The target is an RsaL-like HTH domain-containing protein from Betaproteobacteria.

Target sequence: MKLKIYTGAEVRELRRKLHLNQSEFWAPFQTTQSGGSRYESGREIPDPVQVLLNIAFGTDAKAAAIFDELRAFGNPKNKAKAAQGEAK

Starting nanobody, numbered sequentially along the chain: EVQLLESGGGEVQPGGSLRLSCAASGFTIRFSPLSWYRQAPGKQREWVSIIFLGGYTRYAESVKGRFTISRDNAKNTLYLQMSSLRAEDTAVYYCARLVVSDSGDESEPIIYWGQGTLVTVKP

The two are predicted to dock like this:
């Protein structure tokens, strides 16, 4: 699955377009105001947060693809069965 | 396909109330940031309110205390309850959803707009 990698500057601009302060914007991503401020100032945004940003702001097709991949991972029978089918 | 359809506009006297609706299709509103904007004749479109992930709401100062944004997830519908309406609230009201596409080398936000619903507050 391909993720868009959000930069701090991009996220700051998204937040401004949505008219949210840092606490409000970052809370759904389980990130404190101070953590979010650091990301907006250039600290690298961790991969788990990148996944959440892609789900929240990406296209519905991308969000669905991420969801489906995580669900397949959590069910090894379906993942193993799909891998065997592809090898055929 | 993402579609947004506003309704509930009309004429109202100063001090009156209206409830606007925005029916969404092609996505689930529960986890989507949704906004109301308005555009008065001859003016630029301006932000009115947002309901964000986790149920956080924010309002433009000019409508704070008079307008309430909400959503009904079962009906996939966003609402704007307007009260104590004033002449300066006269505008076409739009609901909006922001999506970031990563097509090409540059990612830019795309805003899906409804067609709008006219609210007229008589002088």
């Amino acid at each position: 699955m391909k993720l868009k990698i959000y930069t701090g500057a991009e996220v700051r601009e998204l937040r401004r377009k949505l008219h949210l302060n840092q606490s409000e914007f970052w809370a759904p991503f389980q990130t404190t105001q101070s953590g979010g401020s650091r990301y907006e100032s250039g600290r690298e945004i961790p991969d788990p947060v990148q996944v959440l940003l892609n789900i929240a702001f990406g296209t519905d097709a991308k969000a669905a693809a991420i969801f489906d991949e995580l669900r397949a991972f959590g069910n090894p029978k379906n993942k193993a069965k799909a891998a065997q089918g592809e090898a055929k | 396909e993402v579609q947004l359809l506003e309704s509930g506009g009309g004429e109202v006297q100063p001090g009156g109330s209206l409830r606007l609706s925005c029916a969404a299709s092609g996505f689930t509103i529960r986890f989507s940031p949704l906004s109301w904007y308005r555009q008065a004749p001859g003016k630029q479109r301006e932000w009115v309110s947002i309901i964000f992930l986790g149920g956080y709401t924010r309002y433009a100062e000019s409508v704070k205390g008079r307008f309430t944004i909400s959503r009904d997830n079962a009906k996939n519908t966003l609402y704007l309850q307007m009260s104590s309406l004033r002449a300066e609230d006269t505008a076409v009201y739009y609901c909006a959803r922001l999506v970031v596409s990563d097509s090409g080398d540059e990612s830019e936000p795309i805003i899906y707009w409804g067609q709008g619903t006219l609210v007229t507050v008589k002088p």

All structures and outcomes here come from computational prediction, not from measurement.

## Positions 50 and 98

What happens when the binder takes Ile50 to Pro in CDR2 and Leu98 to Asn in CDR3? The calculation strongly disfavors the pair. In the starting design, which remains the template, Ile50 rests on target Leu18, and Leu98 lies against target Leu14, Lys17 and Leu18. The candidate has no reliable pose. Losing hydrophobic cover over these leucines is a plausible cause, but neither substitution can be blamed alone.

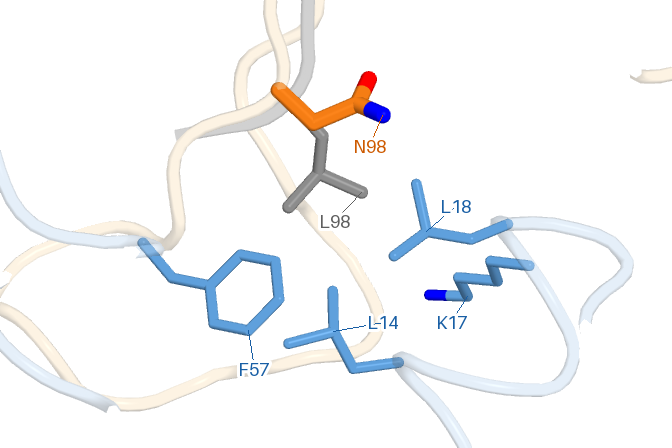
Leu98 to Asn, with the old side chain in gray, the new one in orange, and target Leu14, Lys17, Leu18 and Phe57 in blue. In every panel, a dashed line is a polar contact in that particular model; the text counts only contacts that most of the models share.

## Position 107

How does Ser107 to Tyr in CDR3 fare? The ranking is essentially unchanged. Serine touches and hydrogen-bonds to target Lys4, whereas tyrosine gives up that bond and spreads across target Lys4, Glu10 and Glu13. The wider contact may simply offset the lost bond. The template keeps serine.

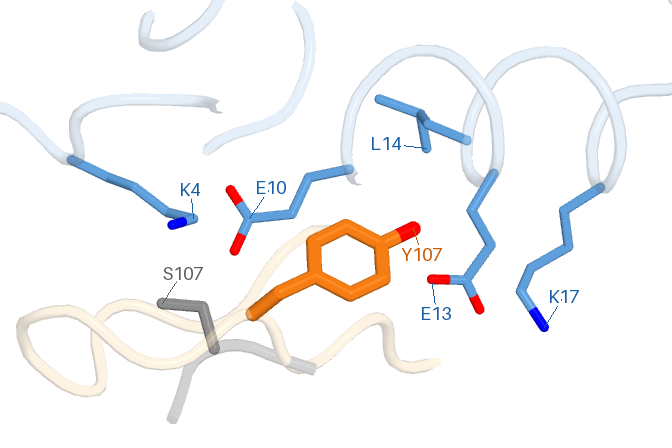
Ser107 to Tyr, near target Lys4, Glu10 and Glu13.

## Positions 33 and 56

What follows from Pro33 to Leu in CDR1 with Tyr56 to Arg in CDR2? This candidate ranks far lower and is dropped. In the template, Pro33 meets target Leu18 and Phe57, while Tyr56 covers target Glu24, Ala27 and Pro28. The new complex cannot be modelled with confidence, so crowding by leucine and loss of the aromatic surface are only possible explanations.

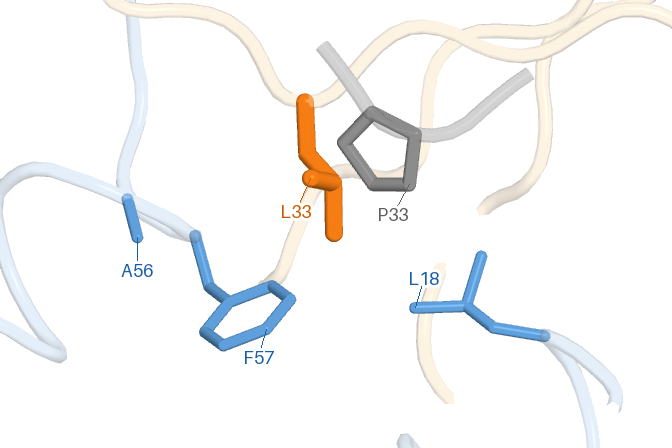
Pro33 to Leu, beside target Leu18, Ala56 and Phe57.

## Threonine at position 100

Does Val100 to Thr in CDR3 make a difference? It is expected to reduce affinity, and valine stays. Valine sits among target Lys4, Tyr6, Leu14 and Phe57, and its backbone hydrogen-bonds to that of Phe57. Threonine has a similar shape but puts a hydroxyl in place of a methyl, which may suit this largely nonpolar site less well. No dependable pose is available to check that idea.

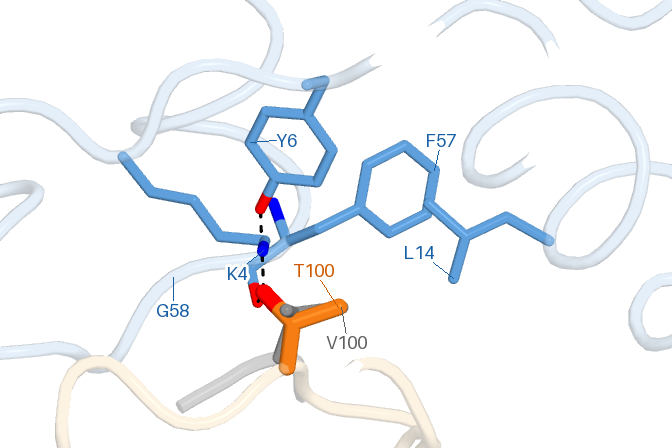
Val100 to Thr, among target Lys4, Tyr6, Leu14 and Phe57.

## Leucine at position 100

And what of Val100 to Leu in the same loop? The predicted effect is strongly negative, leaving the template as it is. The candidate's placement is too uncertain to show what becomes of valine's contacts. Leucine is also hydrophobic, but it is longer and branches farther from the backbone, so the site around target Tyr6 and Phe57 probably selects for shape too.

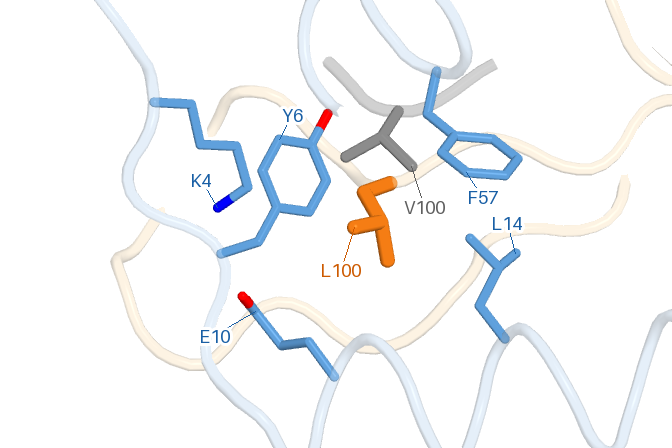
Val100 to Leu, with target Lys4, Tyr6, Glu10, Leu14 and Phe57.

## Tyrosine at position 58

What does Arg58 to Tyr do in CDR2? It is strongly favored by the calculation, and this candidate becomes the template. Arginine forms a salt bridge with target Glu24 and a hydrogen bond to the backbone of target His19. Tyrosine gives up both and lies against target Leu20 and Glu24. Elsewhere, the backbone of binder Thr28 gains a hydrogen bond to target Asp60. A ring covering Leu20 may be worth more here than polar bonds that must compete with water.

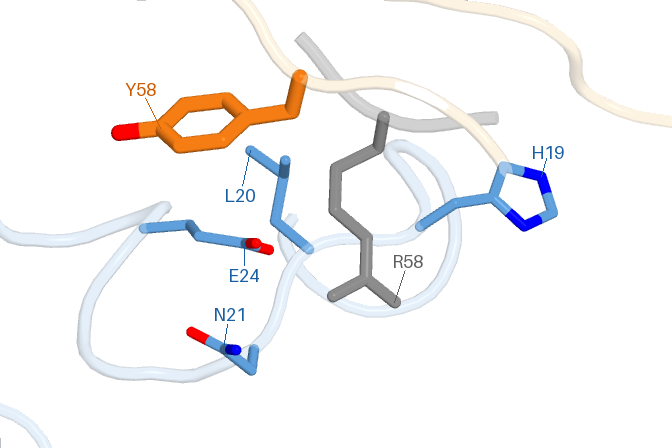
Arg58 to Tyr, alongside target His19, Leu20, Asn21 and Glu24.

## Position 100 alongside Tyr58

With Tyr58 in the binder, how does Val100 to Thr compare? It ranks far lower and is set aside. Threonine keeps the backbone bond to target Phe57 and adds hydrogen bonds to target Tyr6 and the Phe57 backbone, but loses valine's packing against Lys4 and Phe57. Other contacts shift too, with binder Phe52 leaving target Phe25 and binder Phe31 reaching target Phe67. The added bonds apparently do not make up for valine's nonpolar fit.

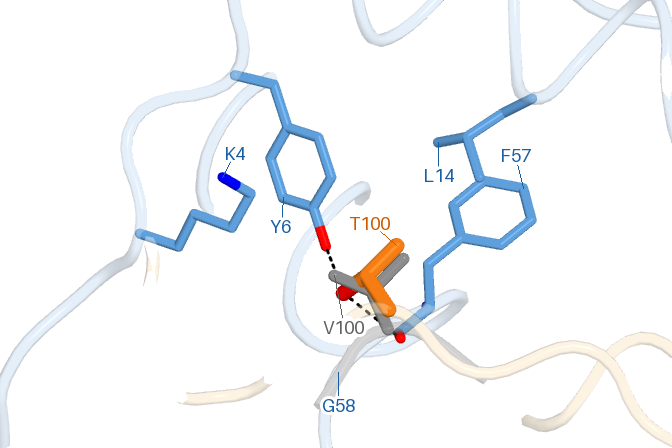
Val100 to Thr, with target Lys4, Tyr6, Leu14, Phe57 and Gly58.

## Position 99

What is the effect of Val99 to Asp in CDR3? A large loss of affinity is predicted, so valine is retained. In the template it rests against target Gly58 and Thr59, while aspartate only grazes that stretch. The likely costs are lost packing and a charge brought to the interface with no partner.

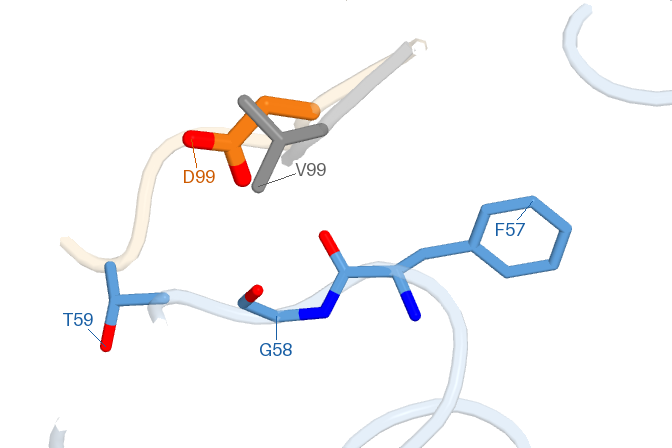
Val99 to Asp, next to target Phe57, Gly58 and Thr59.

## Position 109

Where does Pro109 to Thr in CDR3 rank? It ranks higher and joins the template. Proline leans on Leu14 and Lys17 in a target helix, and threonine makes only glancing contact with them. The contacts do not explain the gain, though removing proline's backbone constraint might let the loop settle differently.

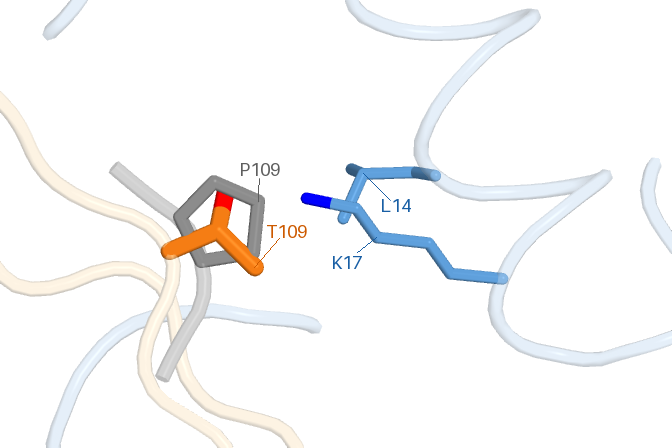
Pro109 to Thr, near target Leu14 and Lys17.

## Positions 53 and 58

How do Leu53 to Pro and Tyr58 to Met, both in CDR2, work together? Their predicted effect is strongly negative, and neither is kept. Leu53 contacts target Pro28, Phe29 and Ala56, whereas proline finds no consistent partner. Methionine touches target Glu24 and Pro28 but lacks tyrosine's contact with Leu20. Binder Tyr37 and Trp47 also lose target His19, while binder Phe31 picks up target Ala63, Ala64 and Phe67. This suggests a shifted pose, which either substitution could cause.

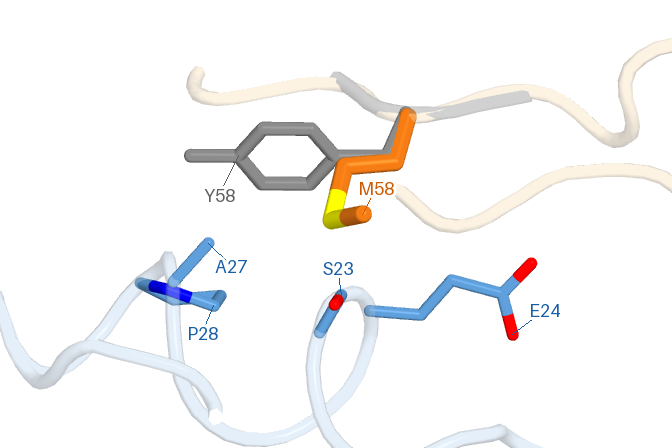
Tyr58 to Met, with the old binder laid onto the new pose, near target Ser23, Glu24, Ala27 and Pro28.

## Positions 32 and 52

What comes of pairing Ser32 to Ala in CDR1 with Phe52 to Met in CDR2? The pair is expected to enhance affinity, and both enter the template. Position 32 stays marginal, brushing target Asp60 before and Ala56 after. Methionine keeps phenylalanine's contacts with target Leu20 and Pro28 but not those with Phe25 and Phe57.

Binder Phe27, Phe31 and Pro33 gain contacts with target Asp60, Ile55 and Ala56, respectively, while the losses include the salt bridge from binder Arg97 to Asp60. A flexible methionine or a smaller alanine might let CDR1 settle closer, but their contributions cannot be separated.

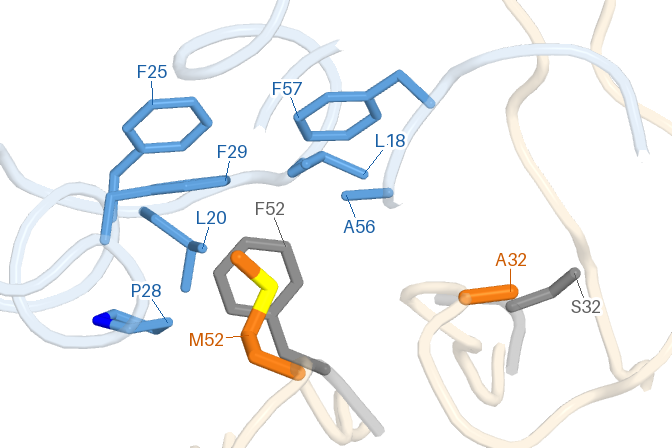
Phe52 to Met and Ser32 to Ala, with target Leu20, Phe25, Pro28, Ala56 and Phe57.

## Tyrosine at position 100

How does the binder respond to Val100 to Tyr? The calculation disfavors it, so the template stands. Tyrosine retains valine's partners and adds a hydrogen bond to target Glu10, and the salt bridge of binder Arg97 returns. However, binder Ser107 loses target Lys4, and binder Leu53 loses target Ala56. Making room for the ring may disturb the fit elsewhere.

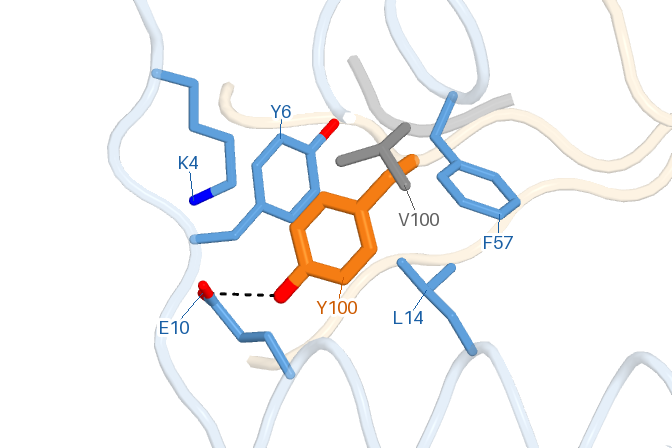
Val100 to Tyr, among target Lys4, Tyr6, Glu10, Leu14 and Phe57.

## Position 105

Does Asp105 to Pro in CDR3 move the ranking? The predicted effect is about neutral, and aspartate remains. Neither residue makes lasting contact with the target, which may be why this spot tolerates both a lost charge and a stiffer backbone.

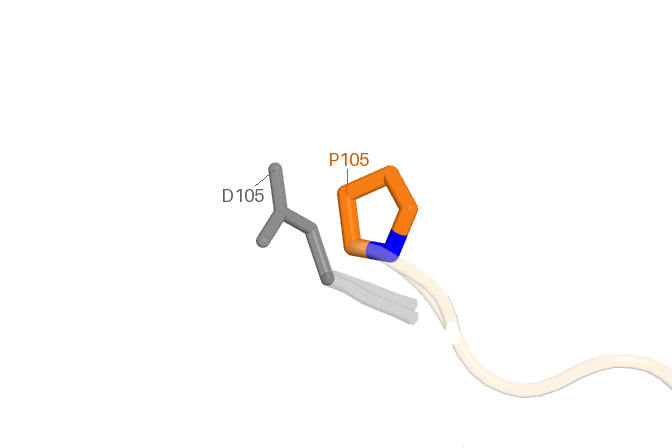
Asp105 to Pro, with no target residue close enough to draw.

## Position 55

What about Gly55 to Ser in CDR2? The candidate ranks roughly level with the template and is not adopted. Like glycine, serine has no steady partner on the target, so its small side chain seems to add neither grip nor obstruction.

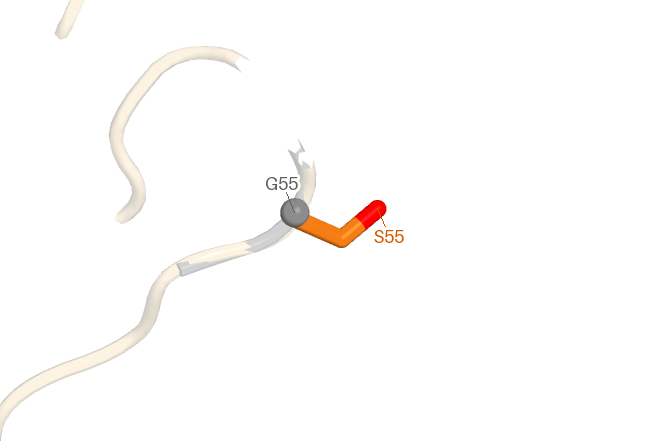
Gly55 to Ser, with no target residue near enough to appear.

## Positions 99 and 100

What results from Val99 to Tyr together with Val100 to Thr in CDR3? Affinity is expected to fall sharply, and both valines stay. Tyrosine preserves the contact with target Thr59. Threonine still touches target Lys4 and Tyr6 and keeps the backbone bond, but no longer packs against target Leu14 or Phe57. Binder Leu53 also loses target Ala56. The earlier threonine candidates make position 100 a likely contributor, though the tyrosine's share is unknown.

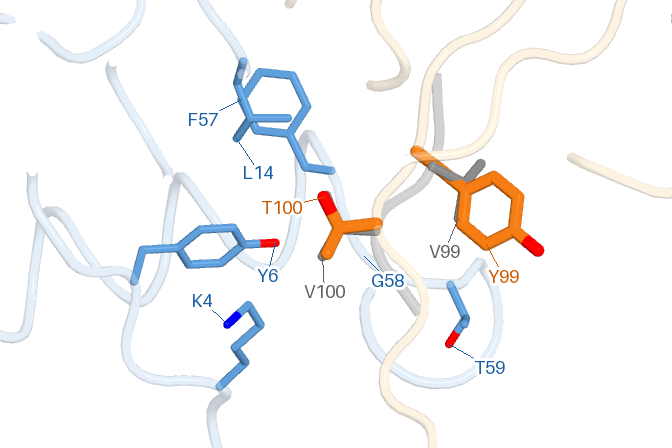
Val99 to Tyr and Val100 to Thr, with target Lys4, Tyr6, Leu14, Phe57 and Thr59.

## Isoleucine at position 58

How does Tyr58 to Ile in CDR2 turn out? It ranks lower, and tyrosine is kept. Both residues contact target Leu20 and Glu24, but in this template tyrosine also hydrogen-bonds to the Glu24 backbone. Hydrophobic contact alone appears not to replace the broad ring and its hydroxyl.

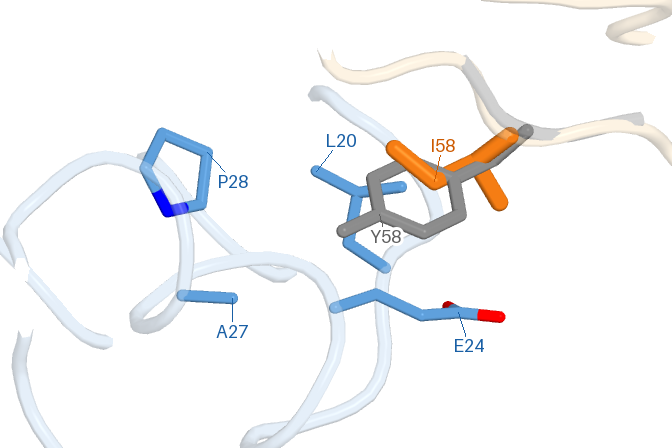
Tyr58 to Ile, beside target Leu20, Glu24, Ala27 and Pro28.

## What the predictions favor

The best design carries Ser32 to Ala, Phe52 to Met, Arg58 to Tyr and Pro109 to Thr. It ranks far above the start, and its interface is predicted with confidence.

Final sequence: EVQLLESGGGEVQPGGSLRLSCAASGFTIRFAPLSWYRQAPGKQREWVSIIMLGGYTYYAESVKGRFTISRDNAKNTLYLQMSSLRAEDTAVYYCARLVVSDSGDESETIIYWGQGTLVTVKP

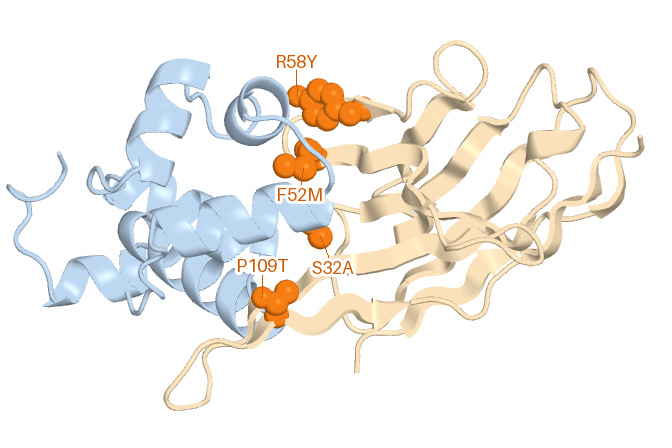
The final complex, with the target in pale blue, the binder in pale orange and the side chains that differ from the start as orange spheres.

The predictions favor a binder that covers the target's hydrophobic surface with closely fitting side chains. In CDR3, Leu98 and Val100 cover target Leu14 and Phe57, with a backbone hydrogen bond anchoring Val100, and Val99 rests on target Thr59. In CDR2, nonpolar Ile50, Met52 and Leu53 join Tyr56 to span target Leu18, Leu20, Pro28 and Phe29, while position 58 does best with tyrosine, which offers both packing and a hydrogen bond. Around this core, CDR1 meets target Ile55, Ala56, Phe57 and Asp60, framework Tyr37 and Trp47 hold target His19, and binder Asp102 pairs with target Lys62.

The calculations argue against a polar or larger residue at binder position 100, aspartate at 99, and arginine or isoleucine at 58. Proline at 50 or 53, leucine at 33, arginine at 56 and asparagine at 98 are suspect, though each is seen only in a pair. Positions 55, 105 and 107 tolerate the substitutions tried, and 109 prefers threonine to proline. Above all, the predictions discourage trading a snug nonpolar fit in the core for extra polar bonds.